# A helical minibinder against a bacterial glycosyltransferase

This site on a bacterial glycosyltransferase mixes nonpolar and aromatic side chains with acidic groups and exposed backbone. A binder has to cover the nonpolar surface while compensating polar groups for the water they lose. The starting design is a helical minibinder of 84 residues.

Target sequence: MNQERCLVTFVKYPEKGKVKSRLVLGDDGHVADLYHCFIEDLLERVSSDDYGFFIAFDPPEKEKDFAELFGKDFYYIPQTGADLGTRMHNAFTVCFAEGFRSVVLIGSDSPDLPREIINEAFESLKSCHAVIGPTYDGGYYLIGFSKDSLSEIFFENMAWSTDSVYAETIRRFDQEGLSFHVLPPWRDIDTVDDVRALLKDCESSDFNRSRTVIFLKENGFTAVGQ

Starting binder: MTLDQFNQAILVMQYLLAEGFTDPEELFEAAFDITAARATDLPDEVKQRQKRENREKLVARAADLMVIAGSLARFKRRHGLPPR

Here is the predicted structure of the unmutated complex.
């Protein structure tokens, strides 16, 4: 395991009725199973021996359940803190305490996220204080920091469920004088329209063979007219 | 407490975690001392109220960090991995 760079992936346990509340696919069991596919596909795409890799899971009491569901060989850390900002800040703090010099954190709602984006993030942190990957809905799918660039200001008093999160984060980077790199925008899969867009985009990519796409097709979802 | 004081308090906790301290009270006490030094410029009643507020915030963060660090330490032991 590389001691210089660490990727943290935030995940929720794929439990019926507890995940992806905006995504309506009929039965709640279908949504939880789809999110299970998201996690498996994402972990396969972004885990690597080239950097440290932590799964930051929620809720904290599900550690053994996560290990049984996704494998015992991953490093699992609980998410702690009352809000998303505190949870992310705590994860960064522990990773820097572990000795990593570059830490990148991603969500789990973009199962097709290419490894190349992760590589670009780490490369940018060789010369920038921070890196950010915007989603189309005004948030971000990725945020990262070089050692000594972390600050509470980037996480405190943030309206996490709004379309202003990316813009406000960038404004705070500028306000604090941080250099930063902006990655290509990517889609979080949160709605039925996002699912349709995913199915269309992956028609010409290796993600077409993913667990996520197979599950969607087996359950009657298509890119067109659905 | 100011943003700078809070950031420094978290850096102290981070440093202690890196040195292998596993007691949340030690993390809290070291971090809290930074804010108390600043408070010497204020009236006694204001200092005591600020100390309570600062204490509550830092206790919560020390607890949060130790839950993560403890879980990671247990995972490393289960798999025969070094502490760091």
């Amino acid at each position: 395991m590389n001691q210089e760079r660490c990727l943290v992936t935030f995940v929720k346990y794929p439990e019926k009725g507890k995940v992806k509340s905006r995504l309506v696919l009929g039965d709640d069991g279908h949504v939880a199973d789809l999110y299970h596919c998201f996690i498996e596909d994402l972990l396969e795409r972004v885990s690597s021996d080239d950097y440290g890799f932590f799964i930051a899971f929620d809720p904290p009491e599900k550690e053994k359940d996560f290990a049984e569901l996704f494998g015992k060989d991953f490093y699992y850390i609980p998410q702690t803190g009352a809000d998303l900002g505190t949870r992310m800040h705590n994860a960064f703090t522990v990773c820097f305490a572990e000795g990593f010099r570059s830490v990148v954190l991603i969500g789990s709602d973009s199962p097709d996220l290419p490894r190349e984006i992760i590589n670009e993030a780490f490369e940018s942190l060789k010369s920038c204080h921070a890196v950010i990957g915007p989603t189309y809905d005004g948030g971000y799918y990725l945020i990262g920091f070089s050692k000594d660039s972390l600050s509470e200001i980037f996480f405190e008093n943030m309206a996490w469920s709004t379309d202003s999160v990316y813009a406000e984060t960038i404004r705070r980077f500028d306000q604090e004088g941080l250099s930063f790199h902006v990655l290509p925008p990517w889609r979080d899969i949160d709605t039925v329209d996002d699912v349709r867009a995913l199915l269309k985009d992956c028609e010409s990519s290796d993600f077409n063979r993913s667990r996520t796409v197979i599950f969607l097709k087996e359950n009657g979802f298509t890119a067109v007219g659905q | 407490m100011t943003l700078d004081q809070f950031n420094q308090a978290i850096l102290v906790m981070q440093y202690l975690l890196a040195e292998g301290f596993t007691d949340p009270e030690e993390l809290f006490e070291a971090a809290f001392d930074i804010t108390a030094a600043r408070a010497t410029d204020l009236p006694d009643e204001v200092k005591q109220r600020q100390k309570r507020e600062n204490r509550e915030k830092l206790v919560a963060r020390a607890a949060d960090l130790m839950v993560i660090a403890g879980s990671l330490a247990r995972f490393k032991r289960r798999h025969g991995l070094p502490p760091r």

All structures and effects on binding described here are computed predictions, not measurements. Each mutant is made from the parent, meaning the best design so far, and every edit is to the binder.

## Helix 3 and the C-terminal loop

The first mutant combines Ser71→Val in helix 3 with Arg84→Ile at the C terminus. In the parent, Ser71 lies against target Pro78 and Arg84 against target Glu98. The mutant is predicted to bind far worse. Val71 meets target Ile77 instead, Ile84 stays on Glu98, and helix 1 loses some packing. A branched side chain may fit poorly at 71, or the acidic glutamate may favor a positive neighbor at 84.

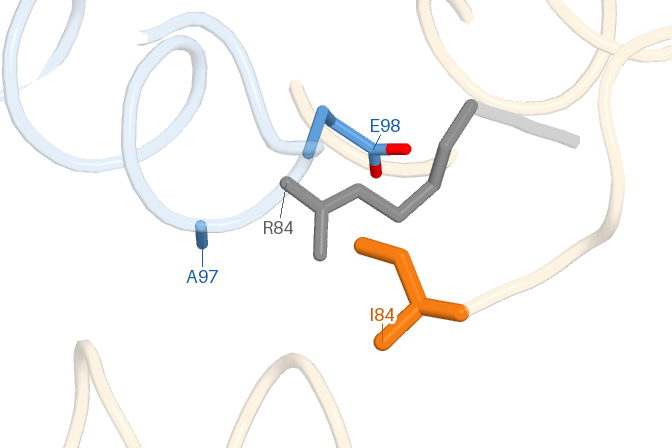
Arg84→Ile beside target Ala97 and Glu98, with the old binder laid onto the new pose, the old side chain gray, the new one orange and target residues blue. Here and below, any dashes link polar atoms that lie close in one sampled model; some don't hold up in repeat predictions, and the text doesn't count them.

Gln14→Ile, Phe75→His and Lys76→Arg come next. Gln14 touches target Thr93, Phe96 and Ala97, Phe75 rests on target Phe74 and Tyr75, and Lys76 forms a salt bridge with target Glu98. The modelled interface deteriorates. Arg76 keeps the bridge, and His75 hydrogen-bonds to target Glu63 and the Tyr76 backbone but leaves Phe74. Ile14 misses target Phe96, while binder Leu17 and Ala18 leave target Ala97. The lost packing may outweigh the new hydrogen bonds.

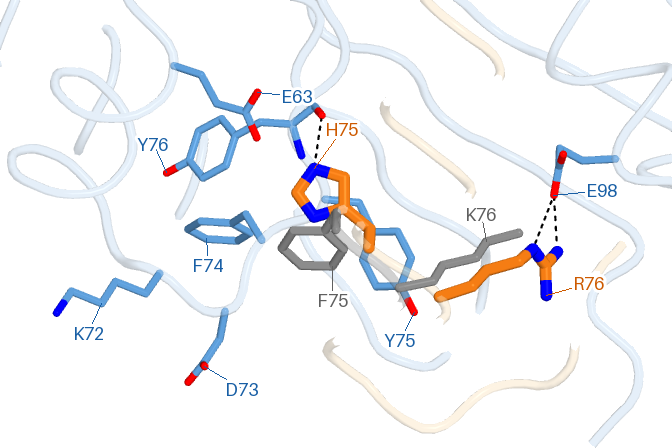
Phe75→His and Lys76→Arg with target Glu63, Phe74, Tyr75, Tyr76 and Glu98.

Another mutant carries Asp64→Ser, Ile68→Trp and Arg84→Val. Asp64 hydrogen-bonds to target Thr80 and Asn90, Ile68 sits among target Ile77, Thr80, Asn90 and Val94, and Arg84 touches target Glu98. Predicted binding is much worse. The binder cannot be placed reliably, so no new contacts can be assigned. Tryptophan may be too large for the space around 68, although either other edit could contribute.

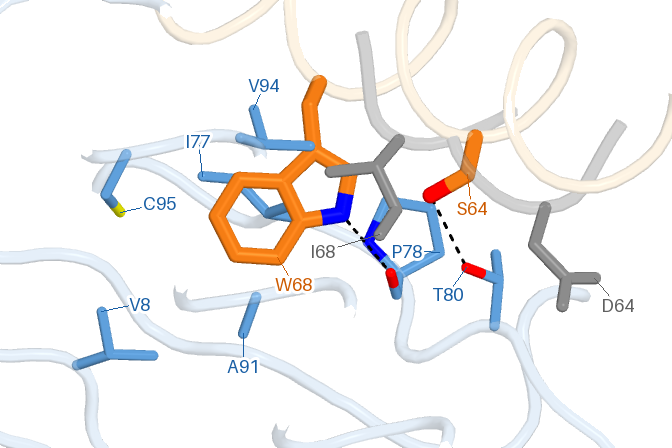
Ile68→Trp and Asp64→Ser with target residues including Ile77, Pro78, Thr80 and Val94.

Ala9→Asn is paired with Lys76→Arg. Ala9 has no persistent target contact, whereas Lys76 bridges to target Glu98. The modelled interface improves, and both edits pass into the new parent. Asn9 also lacks a target partner, and Arg76 retains the salt bridge. Binder Leu65 gains target Val94, while some peripheral packing disappears. Arginine's broad guanidinium group may engage the carboxylate better than lysine's amine does, but an indirect effect of Asn9 remains possible.

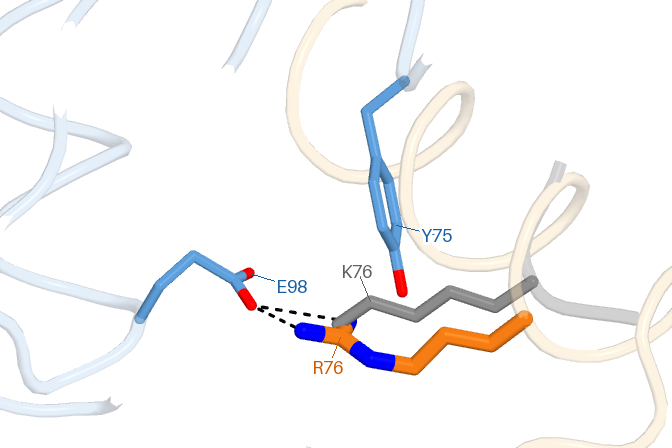
Lys76→Arg beside target Tyr75 and Glu98.

Ser71→Lys and Arg84→Tyr are made in this parent, where Ser71 touches target Pro78 and hydrogen-bonds to the Tyr76 backbone. Arg84 here bonds to the backbone of target Ala97 and forms a salt bridge with Glu98. The pair is expected to hurt badly, and no dependable binding arrangement emerges. Lysine may crowd a spot where the helix runs close to the target, and tyrosine cannot supply arginine's charge.

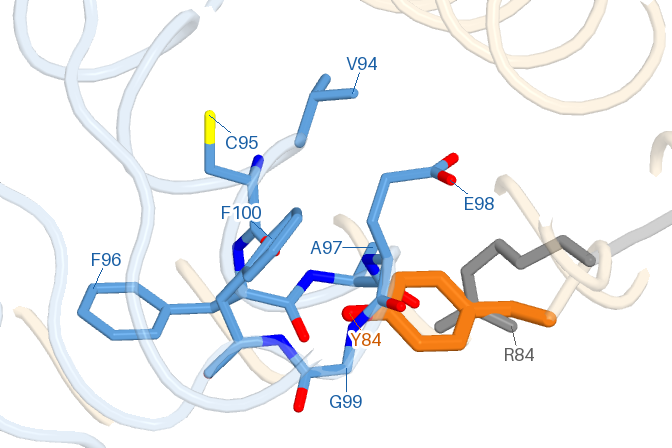
Arg84→Tyr with target residues Val94 through Phe100, the mutant laid onto the parent's pose.

## Helix 1 and its neighbors on helix 3

Asp4→Ser, Met13→Glu and Gln50→Phe all replace residues without a lasting target contact. This mutant is predicted to bind better and becomes the parent, with all three edits retained. Ser4 hydrogen-bonds to target Ser151, while Glu13 and Phe50 find no partner on the target. Binder Asn7 gives up its bond to Ser151 and gains one to target Glu152, and binder Gln8 gains bonds to target His89 and Thr93. Binder Leu3 and Phe6 lose some packing. Helix 1 appears to settle into a more favorable polar network, though no single edit can be credited.

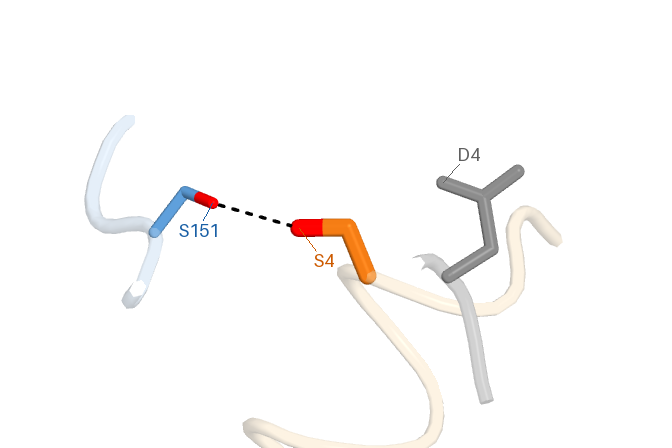
Asp4→Ser beside target Ser151.

The next mutant contains Gln8→Tyr, Leu65→His and Phe75→Ile. Besides its hydrogen bonds, Gln8 touches target Leu150. Leu65 rests on target Asn90, and Phe75 covers target Asp73, Phe74 and Tyr75. Together the edits are expected to hurt. Tyr8 lies against target Thr93 and Leu150 without glutamine's hydrogen bonds, His65 touches target Asn90 and Thr93, and Ile75 meets target Tyr75 and Tyr76. Binder Ser4 loses its bond, and binder Val12 and Leu16 leave target Ala97, suggesting that helix 1 is less well seated.

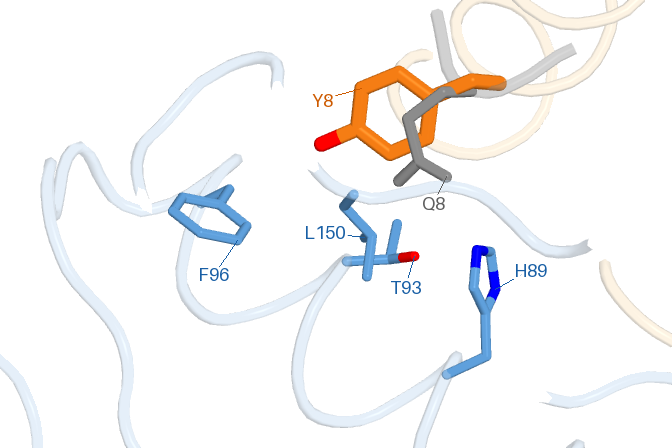
Gln8→Tyr among target His89, Thr93, Phe96 and Leu150.

Leu16→Gln and Phe75→His put polar groups where leucine touches target Ala97 and phenylalanine spans target Asp73 to Tyr75. Predicted binding is essentially unchanged, and the parent stays. Gln16 hydrogen-bonds to the Ala97 backbone, while His75 keeps only Tyr75. Either both positions tolerate some polarity or the new bond offsets the reduced packing.

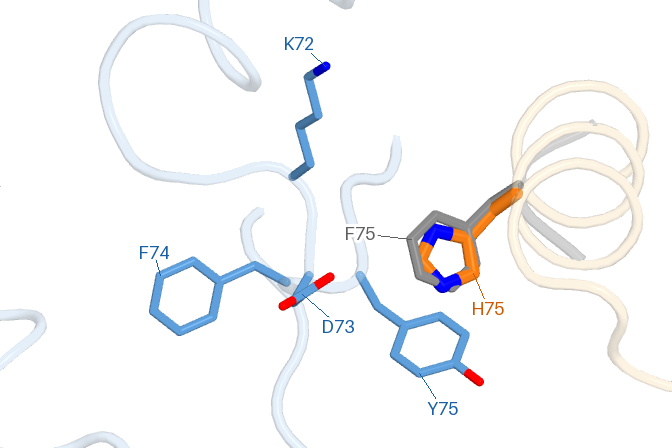
Phe75→His alongside target Lys72, Asp73, Phe74 and Tyr75.

Leu11→Ala accompanies Ser71→Asn. Leu11 only grazes target His89 and Thr93, and Ser71 now hydrogen-bonds to target Glu63 while touching Pro78. The modelled interface deteriorates sharply, and the binder adopts a different pose. Ala11 has no regular partner. Asn71 bonds to target Glu63 and the Tyr76 backbone but leaves Pro78. Valine, lysine and asparagine are all larger than serine, so limited room at 71 is a plausible common cause, although each comes with a second edit.

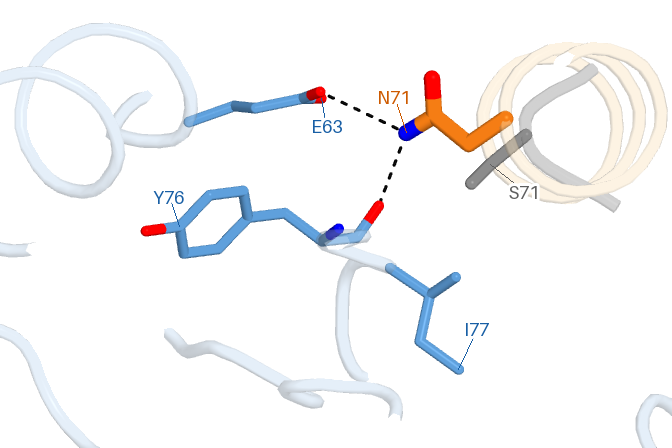
Ser71→Asn with target Glu63, Tyr76 and Ile77, the old binder laid onto the new pose.

## Salt bridges and hydrogen bonds along the target helix

Val12→Trp, Arg61→Leu and Asp64→Gln are made together. Val12 touches target Ala97, and Asp64 bonds to target Thr80 and Asn90. Arg61 lies against target Thr86, hydrogen-bonds to His89 and Asn90, and forms a salt bridge with Glu152. The mutant is predicted to bind far worse. In a shifted pose, Trp12 covers target Thr93 and Ala97, while Leu61 and Gln64 merely touch target Thr80. Loss of the polar network is a likely cause, and the bulk of tryptophan may add to it.

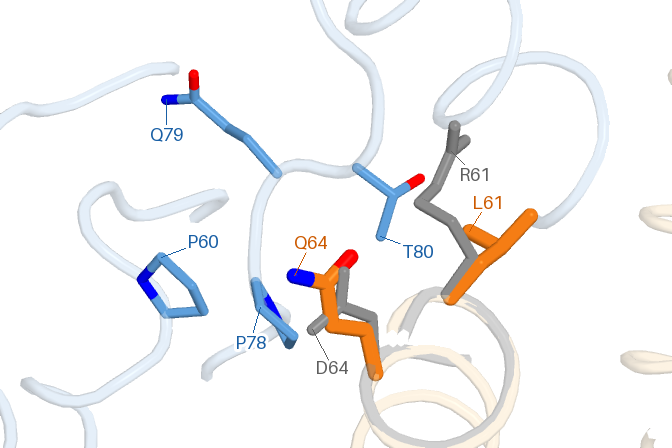
Asp64→Gln and Arg61→Leu with target Pro60, Pro78, Gln79 and Thr80, the old binder laid onto the new pose.

Glu13→Met and Arg76→Lys restore two starting residues. Glu13 has no consistent target contact, and Arg76 pairs with target Glu98. A large loss in predicted binding follows. Met13 finds no partner and Lys76 keeps the salt bridge, so the local contacts do not explain the result. Farther away, binder Ser4, Asn7 and Gln8 lose hydrogen bonds as binder Leu3 gains packing. One or both edits may influence how helix 1 sits.

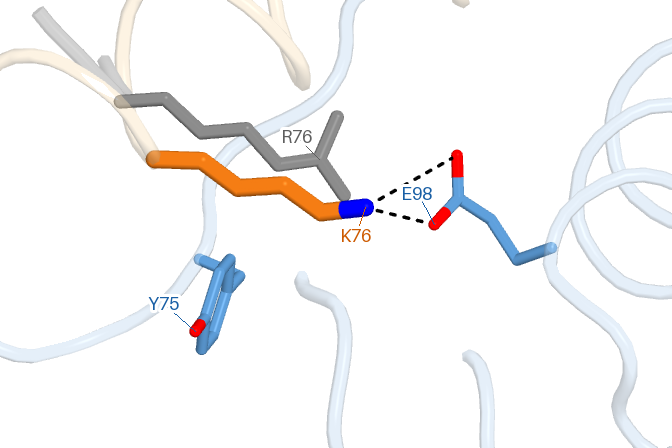
Arg76→Lys beside target Tyr75 and Glu98.

Gln8→Asn shortens the side chain that bonds to target His89 and Thr93, and Leu65→Lys adds a charge where leucine touches target Asn90. This combination is expected to hurt greatly. Asn8 bonds to target Ser151 instead, while Lys65 bonds to Asn90 and touches Thr93. Binder Lys57 and Arg61 lose some packing. Asparagine may be too short to reach glutamine's partners, or partly burying lysine may be costly. Because positions 8 and 65 again change together, their effects cannot be separated.

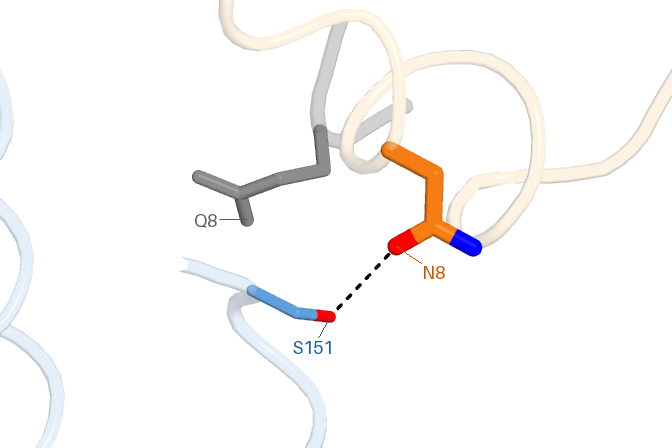
Gln8→Asn beside target Ser151, the old binder laid onto the new pose.

## The rim and positions outside the interface

Another mutant joins Tyr15→Phe, Val67→Pro and His79→Arg. Tyr15 lies across target Val94, Ala97 and Glu98 and hydrogen-bonds to the glutamate. Val67 touches target Pro78 and Thr80, and His79 bonds to the backbone of target Lys72. The modelled interface is about as good as before, and the edits are not kept. Phe15 preserves the packing without the hydrogen bond, Pro67 retains only Thr80, and Arg79 forms a salt bridge with target Asp73. That bridge may offset the losses, including any helix strain from proline.

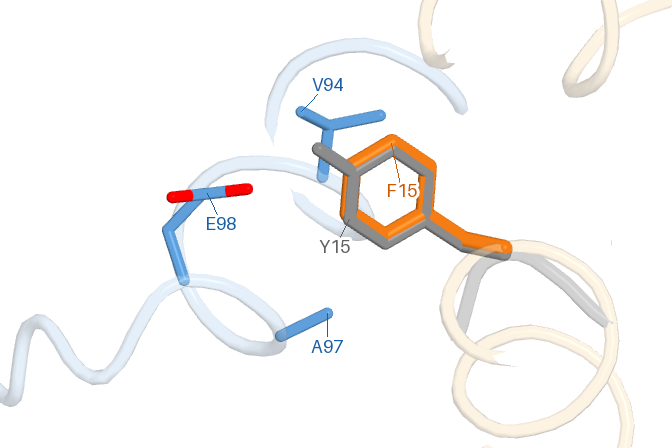
Tyr15→Phe against target Val94, Ala97 and Glu98.

Glu13→Met, Gln14→Ile and Ala60→Glu alter residues that make no sustained target contact in this parent. Predicted binding holds about level, so the parent is retained. None of the replacements engages the target. Tolerance of Met13 here suggests that Arg76→Lys drives the loss in the earlier double reversion, unless the accompanying edits compensate.

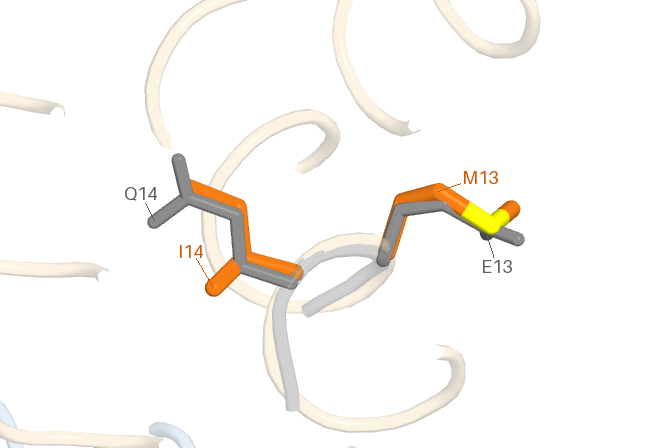
Glu13→Met and Gln14→Ile, with no target residue close enough to be drawn.

Gln14→Ile is also combined with Ala30→Val in helix 2, where the alanine likewise lacks a target partner. Little change in binding is expected, and neither edit is carried forward. Both new side chains remain out of regular contact. Position 14 is probably permissive here because it no longer lies against the target as it does in the starting design.

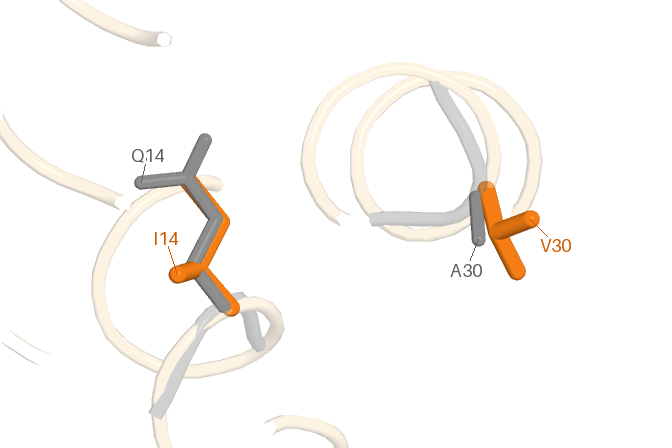
Gln14→Ile and Ala30→Val, with no target residue near enough to show.

## The whole interface

The best design carries Asp4→Ser, Ala9→Asn, Met13→Glu, Gln50→Phe and Lys76→Arg. It is predicted to bind far better than the starting design, and its interface is modelled with confidence.

Final binder: MTLSQFNQNILVEQYLLAEGFTDPEELFEAAFDITAARATDLPDEVKQRFKRENREKLVARAADLMVIAGSLARFRRRHGLPPR

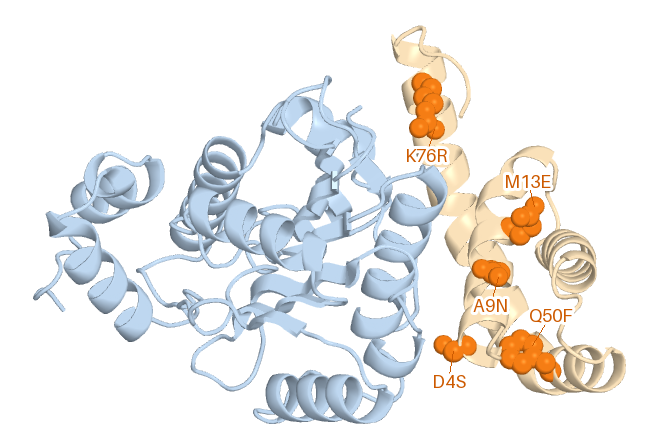
The whole final complex, with the target pale blue, the binder pale orange and the side chains that differ from the start as orange spheres.

The predictions favor a binder whose helix 3 surrounds a nonpolar center with well-matched polar groups. Binder Ile68 and Leu72 cover the patch formed by target Phe54, Ile77, Pro78 and Val94, with binder Leu65 alongside and an aromatic ring at 75 against target Tyr75. Binder Arg61 and Asp64 supply the network around target Thr80, His89, Asn90 and Glu152. A small serine appears to suit position 71, and arginine is favored at both 76 and 84, near target Glu98.

On helix 1, the predictions favor hydrogen bonds from Ser4, Asn7 and Gln8, with Val12 and an aromatic residue at 15 against target Ala97. In this arrangement, binder positions 13, 14, 30 and 60 appear tolerant of the replacements tried. The changes to avoid, all inferred from combined edits, are larger side chains at 68 or 71, loss of charge at 61, 64 or 84, lysine in place of arginine at 76, and replacing Gln8 while making 65 polar.